# Design review: a nanobody on the helix-and-strand face of a DUF6630 domain

The target is a DUF6630 domain-containing protein from Candidatus Collierbacteria, and the binder is a nanobody of 116 residues. The site poses a mixed problem. Greasy leucines and isoleucines lie among lysines and acidic residues, next to a strand that offers both an aromatic ring and open backbone. A binder has to cover the greasy ground without burying a charge unpaired or setting like charges together.

All structures and all shifts in binding described here were computed, and none was measured.

Target sequence: MRLTQSERKAIFDQALGANKSFGVDWNFDAEDVAFNIKQVVPHLDINGVRPKQINGDWIEIVTIEGKDYQFNLDSEIKPLEIVGKANLHLKSTGQTFVLFDSKDDEYCFILISLSELPEYLEKGFIEI

Starting nanobody: QVQLQESGGGLVQPGGSLRLSCAASGDVSRILFLGWYRQSPGKQRELVATIISSASGDHVYSVKGRFTISRENAKNAWYLQMNSLKPEDTGVYYCHADLKTPDQSWGQGTQVTVSS

A model of the two together, with the target as the first chain:
């Protein structure tokens, strides 16, 4: 059963109190997003670095479990992209972030087990 | 490897519409995100819209409400529908794929010019 926006927000807030969720604004840099992921998943080897220019484009790099991922500095979905790459690594250990669409300019993520994914999708959370 | 080719760019009057196409070939199962970027003169590339494909379906994120990204499931093709075009939308539009590896793939770009 799809939940209302307020009911999904209550789930996000409860997860926040349990240190299983985080929110970031669209303008957070890769270091901030990586830091937030690390606080929720302390065993994930993840870090971001300051932006640098590659071939005339400003690029941010996030290293996840020894692999470097590049992201465009001015991407308005950069938090979504970074969490998407983190999910590639989390799924091997049975976990994933899902997205709560907050209706604001904030990206809100909840860490769940993969076994819970069908339930969260039915409630209206978004798989990434 | 994934290879991308855009088409559909051109000259259009303000208020008009264009539909850009992106055809993907190669190992398309490796695509995690597919998006459209644009580069206006003197500016860096900026994201316009993206689509996230998963086992449960597709999720679309569009930066501008006038632009809609969609996928044609059977053809490994993605589209950017651009409506109510303005001179500020002039630029080179690129199809981009983030892959399930650190690699990325870019198309060659298609020019969109909005001018009266």
């Amino acid at each position: 059963m799809r939940l209302t926006q307020s009911e999904r927000k209550a789930i996000f807030d409860q997860a926040l109190g349990a240190n299983k969720s985080f929110g970031v604004d669209w303008n957070f840099d890769a270091e901030d997003v990586a830091f937030n992921i690390k606080q929720v998943v302390p065993h994930l080897d993840i870090n971001g670095v300051r932006p640098k220019q590659i071939n005339g484009d400003w690029i941010e790099i996030v290293t996840i479990e020894g692999k470097d991922y590049q992201f465009n500095l001015d991407s308005e979905i950069k938090p979504l992209e970074i969490v998407g790459k983190a999910n590639l690594h989390l799924k091997s250990t049975g976990q994933t972030f899902v997205l709560f669409d907050s209706k604001d300019d904030e990206y809100c993520f909840i860490l769940i087990s993969l076994s819970e994914l069908p339930e969260y999708l039915e409630k209206g959370f978004i798989e990434i | 490897q994934v290879q991308l080719q855009e088409s559909g760019g051109g000259l259009v009057q303000p208020g008009g519409s264009l539909r850009l196409s992106c055809a993907a070939s190669g190992d398309v199962s490796r695509i995690l995100f597919l998006g459209w970027y644009r580069q206006s003169p003197g500016k860096q590339r900026e994201l316009v819209a993206t689509i996230i494909s998963s086992a449960s379906g597709d999720h679309v994120y569009s930066v501008k409400g006038r632009f809609t990204i969609s996928r044609e499931n059977a053809k490994n093709a993605w589209y950017l529908q651009m409506n109510s075009l303005k001179p500020e939308d002039t630029g080179v539009y690129y199809c981009h794929a983030d892959l399930k590896t650190p690699d990325q793939s870019w198309g060659q770009g298609t020019q969109v010019t909005v001018s009266s």

Numbering runs sequentially along each chain, not by an antibody scheme. In the starting model, the binder's Leu32 and Phe33 (CDR1) covered the target helix around Leu80, Gly84, Lys85 and Leu88. Its CDR2 serines, Ser54 and Ser56, hydrogen-bonded to the target's Glu127. CDR3 ran past Glu81 and Lys85 to Lys67, Tyr69 and Gln70.

## CDR3, from Glu81 to Tyr69

The first variant carried p.Pro102Gln. Pro102 sat in CDR3 against the target's Lys67 and Tyr69. Note re p.Pro102Gln: it was predicted to weaken affinity for the target, so the starting design remained the running best. The model did not place Gln102 reliably enough to read its contacts. Glutamine gives up proline's compact, rigid, nonpolar shape, which may be what Tyr69 favored.

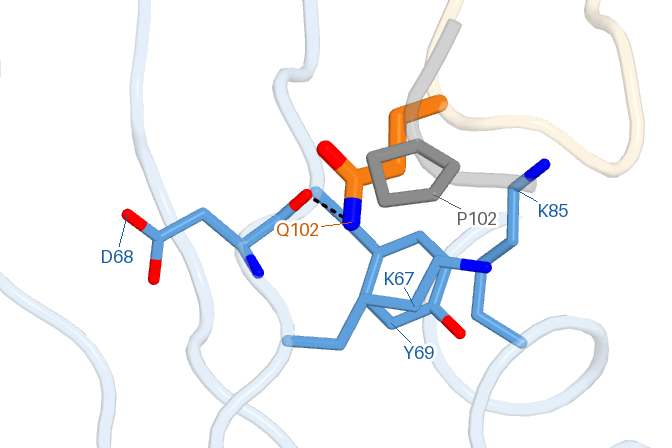
Close-up of p.Pro102Gln near the target's Lys67, Asp68, Tyr69 and Lys85, with the old side chain in gray, the new one in orange and target residues in blue. Only one of the repeated predictions is pictured each time, with dashes for its possible hydrogen bonds; the description keeps to bonds found in a majority of the models.

The next variant, p.Asp98Arg, reversed a charge. Asp98 lay close to the target's Glu81, an apparent clash of like charges. In the p.Asp98Arg variant, the modelled interaction with the target was nonetheless weakened, and the mutation was dropped. Arg98 had no dependable position. Lys85 is also nearby, and a positive side chain would probably be repelled by it.

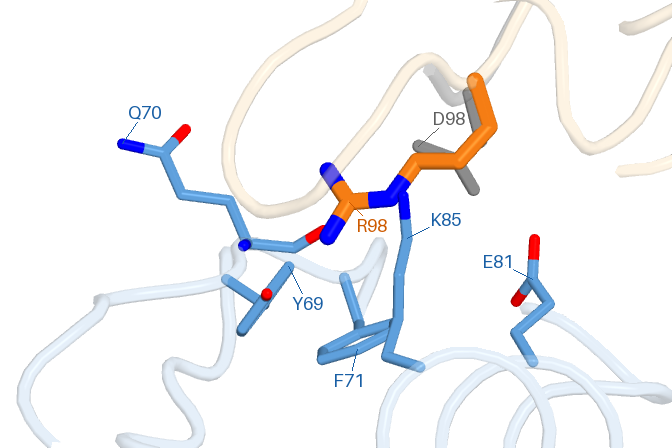
Close-up of p.Asp98Arg, laid onto the earlier design's pose, with the target's Tyr69, Gln70, Phe71, Glu81 and Lys85.

Then came p.Thr101Asn. Thr101 made only glancing contact with the target's Tyr69 and Lys85. A quick pass on p.Thr101Asn: it was predicted to hurt binding, and the running best did not change. Asn101 could not be placed with confidence, so the contacts leave the loss unexplained.

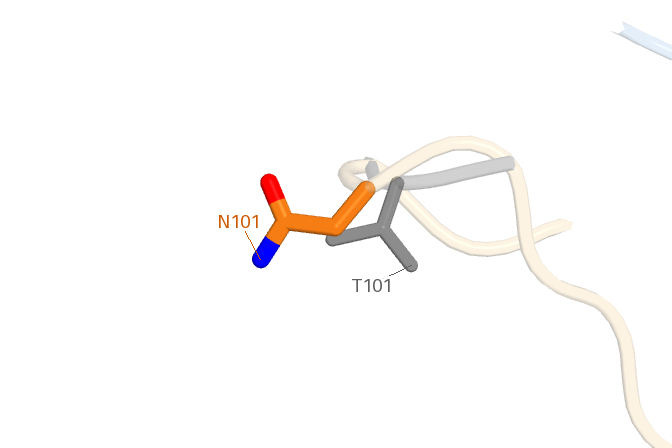
Close-up of p.Thr101Asn, laid onto the earlier design's pose, where no target residue is close enough to be drawn.

A gentler change at position 98, p.Asp98Glu, kept the negative charge near Glu81 and lengthened the side chain. The thing to know about p.Asp98Glu is that it was predicted to weaken the interaction with the target, so Asp98 stayed. Glu98 had no trustworthy placement either. Since the charge was kept, charge alone cannot account for the result.

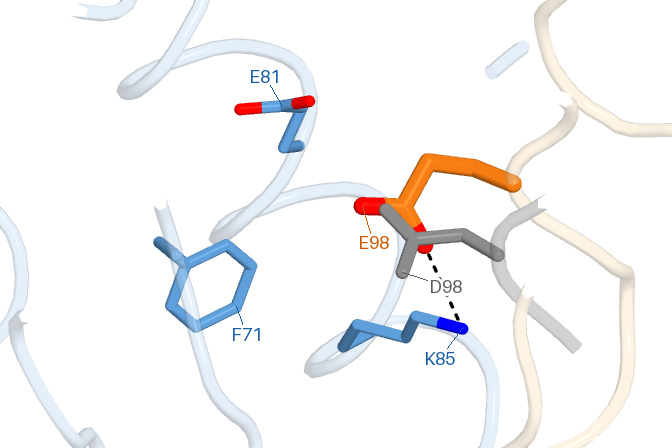
Close-up of p.Asp98Glu beside the target's Phe71, Glu81 and Lys85.

## CDR2 and CDR1, over the helix and the C-terminal tail

Attention moved to CDR2 with p.Ser53Val. Ser53 had no lasting contact with the target. Note re p.Ser53Val: it was predicted to improve affinity by a large margin, and it became the running best. Val53 made no lasting contact either, so the gain is not explained by anything it touched. An indirect effect on the loop's own shape is possible.

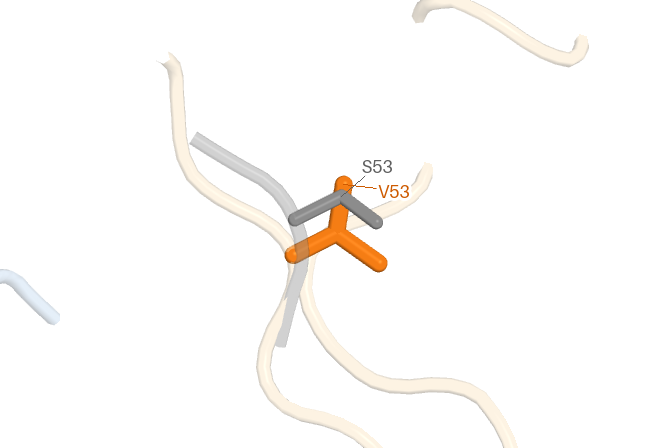
Close-up of p.Ser53Val, where no target residue is close enough to be drawn.

In CDR1, p.Leu32Arg replaced a leucine that packed on the target's Gly84 and Lys85. In the p.Leu32Arg variant, the predicted interaction was greatly weakened, and Leu32 was kept. No reliable contacts could be read for Arg32. The likely trouble is a positive charge brought up to Lys85.

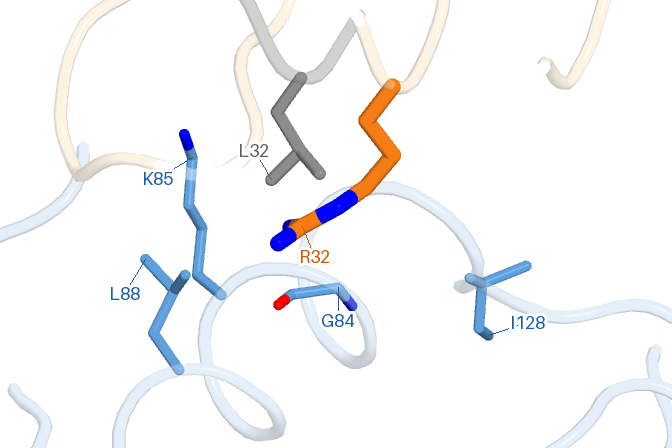
Close-up of p.Leu32Arg near the target's Gly84, Lys85, Leu88 and Ile128.

The p.His59Phe variant changed the far end of CDR2, where His59 rested on the target's Ile126. A quick pass on p.His59Phe: it was predicted to hurt binding, and it was not carried forward. Phe59 still rested on Ile126, while the binder's Leu32 lost its contact with Gly84. A greasier ring evidently bought no new contact here, though that does not fully explain the loss.

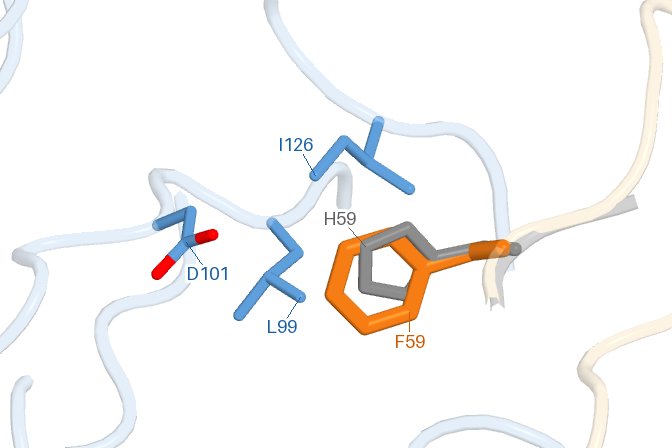
Close-up of p.His59Phe with the target's Leu99, Asp101 and Ile126.

## The Tyr69 contact and the Lys85 edge

Position 102 was revisited with p.Pro102Phe. In the running best, Pro102 packed on the target's Tyr69. The thing to know about p.Pro102Phe is that it was predicted to weaken the interaction greatly, so proline stayed. Phe102 kept the Tyr69 contact, but the binder's Leu32 lost Gly84 and Thr50 lost Ile77. Tyr61 traded Ile77 for Leu80, and Leu47 gained packing and a backbone hydrogen bond to Glu76. The larger ring may have pushed the nanobody into a less favorable position.

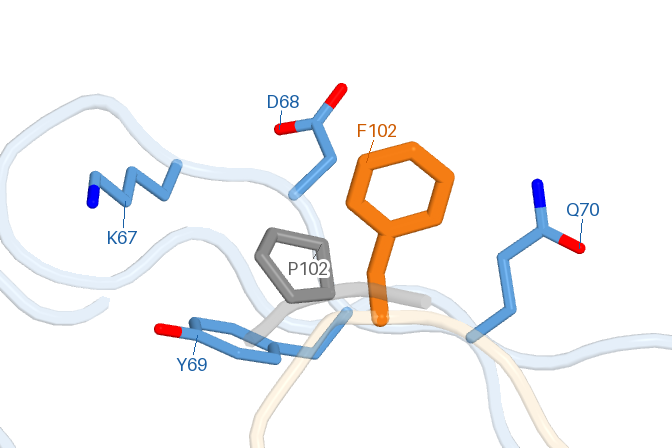
Close-up of p.Pro102Phe near the target's Lys67, Asp68, Tyr69 and Gln70.

The p.Asp98Glu mutation was then tried again, now alongside Val53. Here Asp98 formed a salt bridge with the target's Lys85 while still lying near Glu81. Note re p.Asp98Glu: this time it was predicted to leave affinity about as it was, and Asp98 was retained. Glu98 kept the salt bridge and packed on both Glu81 and Lys85, but the binder's Gln104 lost its hydrogen bond to the backbone of Gln70. The preserved charge pairing probably explains why little changed.

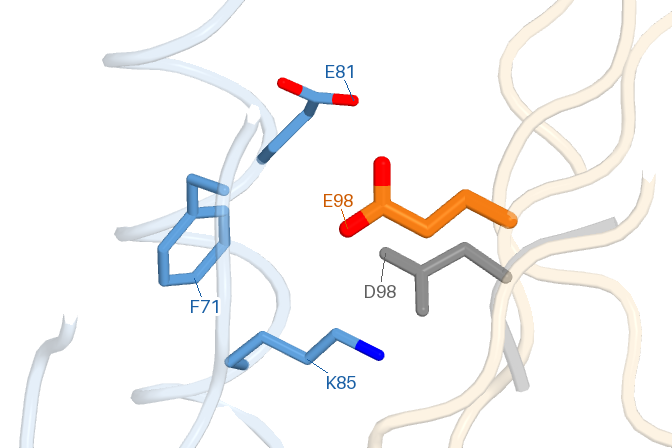
Close-up of p.Asp98Glu in the Val53 background, with the target's Phe71, Glu81 and Lys85.

The next variant, p.Leu32Val, shortened the side chain that packed on Gly84 and Lys85. In the p.Leu32Val variant, the predicted interaction was greatly weakened, and Leu32 stayed in place. Val32 only grazed Lys85 and no longer reached Gly84. The smaller side chain probably covers too little of the helix.

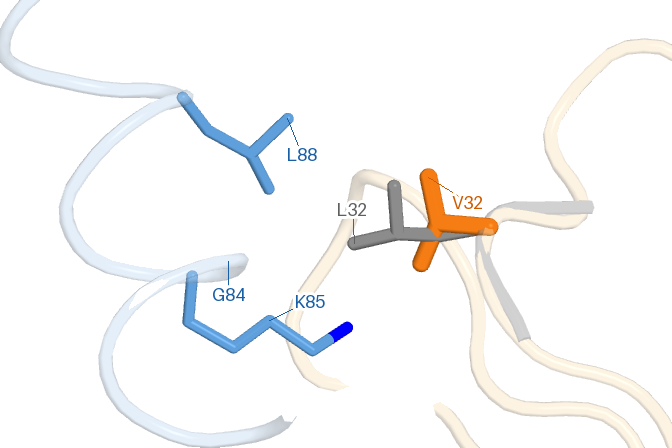
Close-up of p.Leu32Val near the target's Gly84, Lys85 and Leu88.

At the CDR3 tip, p.Lys100Trp replaced a lysine that packed on the target's Leu88. A quick pass on p.Lys100Trp: it was predicted to hurt binding badly, and the running best was unchanged. Trp100 had no dependable pose. The swap costs lysine's flexible, charged chain, which may matter more here than added greasy surface.

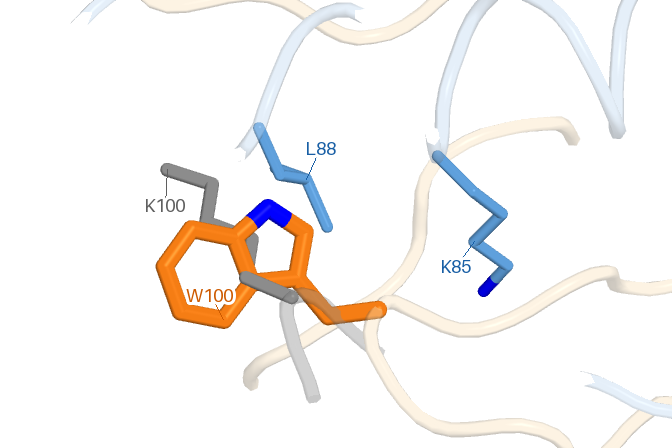
Close-up of p.Lys100Trp near the target's Lys85 and Leu88.

With p.Pro102Leu, a flexible nonpolar side chain took over from the proline on Tyr69. The thing to know about p.Pro102Leu is that it was predicted to weaken the interaction with the target, so it was set aside. Leu102 still packed on Tyr69, and the binder's His59 gained a hydrogen bond to the target's Asp101, but Leu32 again lost Gly84. Leucine is nonpolar too, so proline's rigid shape may be what counts.

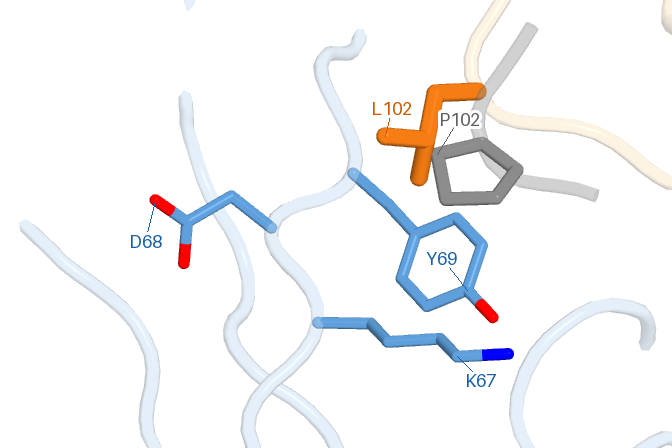
Close-up of p.Pro102Leu near the target's Lys67, Asp68 and Tyr69.

Next to it, p.Thr101Ser trimmed a residue whose backbone hydrogen-bonded to the target's Lys85. Note re p.Thr101Ser: it was predicted to improve affinity for the target, and it joined Val53 in the running best. Ser101 kept the backbone hydrogen bond, while the binder's Leu32 lost its packing on Lys85. The listed contacts do not explain the gain, though a smaller side chain may sit more easily here.

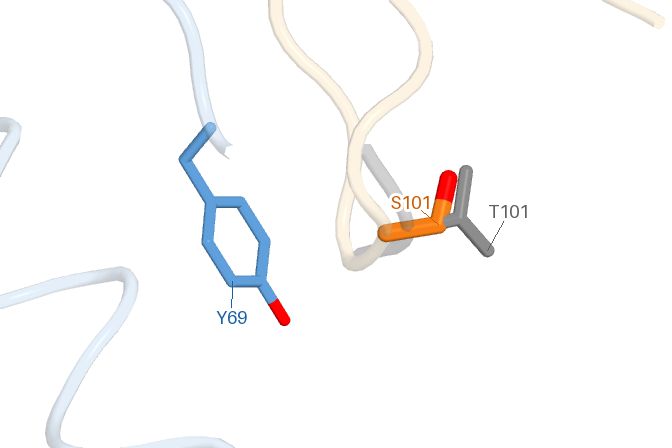
Close-up of p.Thr101Ser beside the target's Tyr69.

## The CDR1 pocket and the loop rims

The p.Leu32Tyr variant put an aromatic residue where Leu32 packed on Gly84. In the p.Leu32Tyr variant, the predicted interaction was strengthened, and the mutation was carried forward. Tyr32's side chain hydrogen-bonded to the backbone of Gly84 and Ile128, and it packed on both of them and on Leu88. The binder's Tyr37 also gained a hydrogen bond to Asn72. Tyrosine probably suits the spot because it offers a broad ring and a polar hydroxyl together.

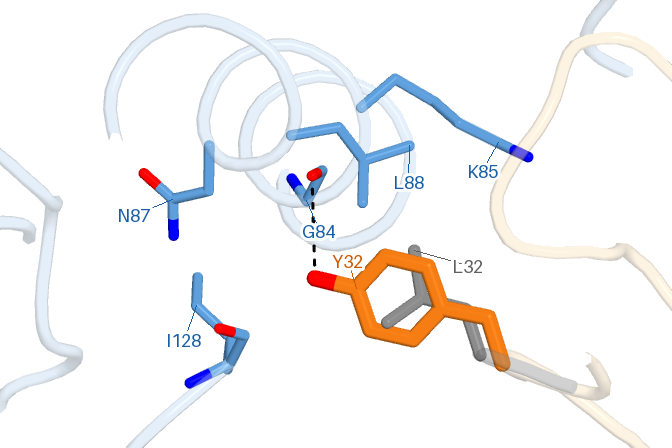
Close-up of p.Leu32Tyr with the target's Gly84, Lys85, Asn87, Leu88 and Ile128.

In CDR2, p.Ala55Asn enlarged a residue that only brushed the target's Glu127. A quick pass on p.Ala55Asn: it was predicted to hurt binding badly, so Ala55 stayed. Asn55 merely brushed Glu127 as before, but the binder's Gln44 lost its hydrogen bonds to Asp74 and to the backbone of Trp58. The bulkier, more polar side chain may have disturbed the fit.

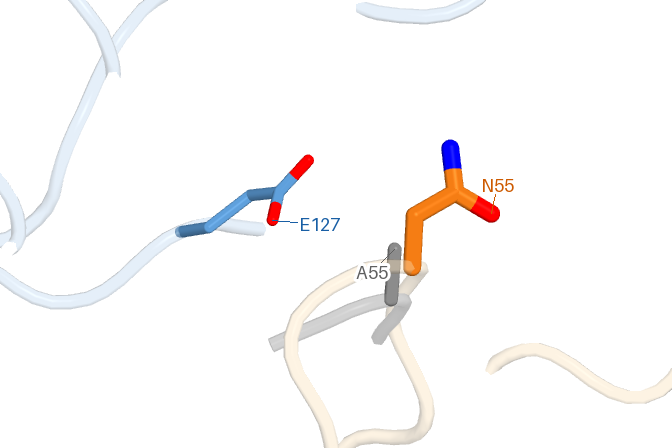
Close-up of p.Ala55Asn beside the target's Glu127.

The p.Lys100Ile variant returned to the lysine on Leu88. The thing to know about p.Lys100Ile is that it was predicted to weaken the interaction greatly, and Lys100 was kept. Ile100 still packed on Leu88, but the binder's Tyr37 lost its hydrogen bond to Asn72 and Gln44 lost the one to Asp74. As with tryptophan, the loss of a long, charged chain is a plausible cause.

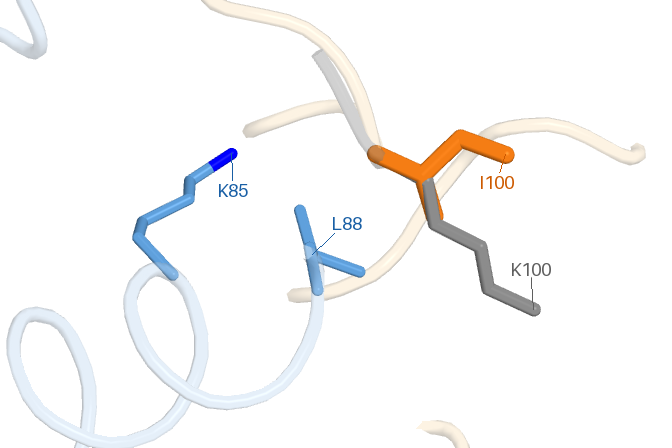
Close-up of p.Lys100Ile near the target's Lys85 and Leu88.

## The assembled interface

The overall best design carried p.Ser53Val, p.Thr101Ser and p.Leu32Tyr, and was predicted to bind far better than the starting nanobody.

Best design: QVQLQESGGGLVQPGGSLRLSCAASGDVSRIYFLGWYRQSPGKQRELVATIIVSASGDHVYSVKGRFTISRENAKNAWYLQMNSLKPEDTGVYYCHADLKSPDQSWGQGTQVTVSS

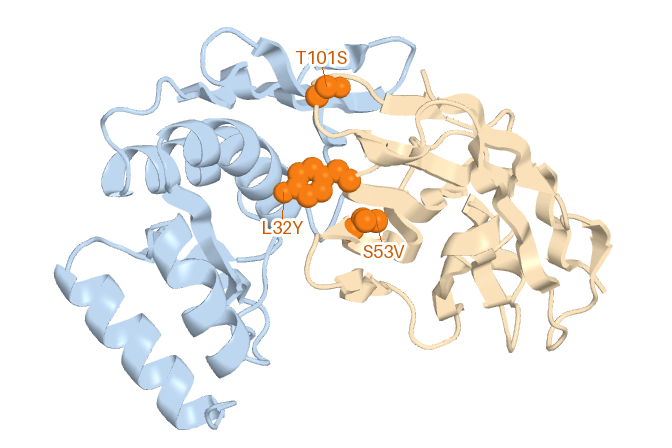
The whole complex, with the target in pale blue, the binder in pale orange and the side chains that differ from the start as orange spheres.

## What this target wants from a binder

The predictions favor a broad aromatic side chain with a hydroxyl at position 32, able to pack on Gly84, Leu88 and Ile128 and to hydrogen-bond to exposed backbone. Valine looked too small there, and arginine unsuited to a neighbor like Lys85.

At position 98 they favor a negative charge that can pair with Lys85. Aspartate was the safer choice, since glutamate looked worse in one background and neutral in another. Position 100 favored lysine over both greasy replacements, even when packing on Leu88 survived. Position 102 favored proline against Tyr69 over polar, aromatic and flexible nonpolar alternatives.

Other preferences are less well understood. Serine was favored at position 101 and valine at position 53, without contacts that explain either. Histidine at 59 and alanine at 55 are best left alone, judging from the single replacement modelled at each. Above all, the predictions warn against adding bulk or grease merely because a greasy target residue is near: several such changes kept their local contact and still looked worse.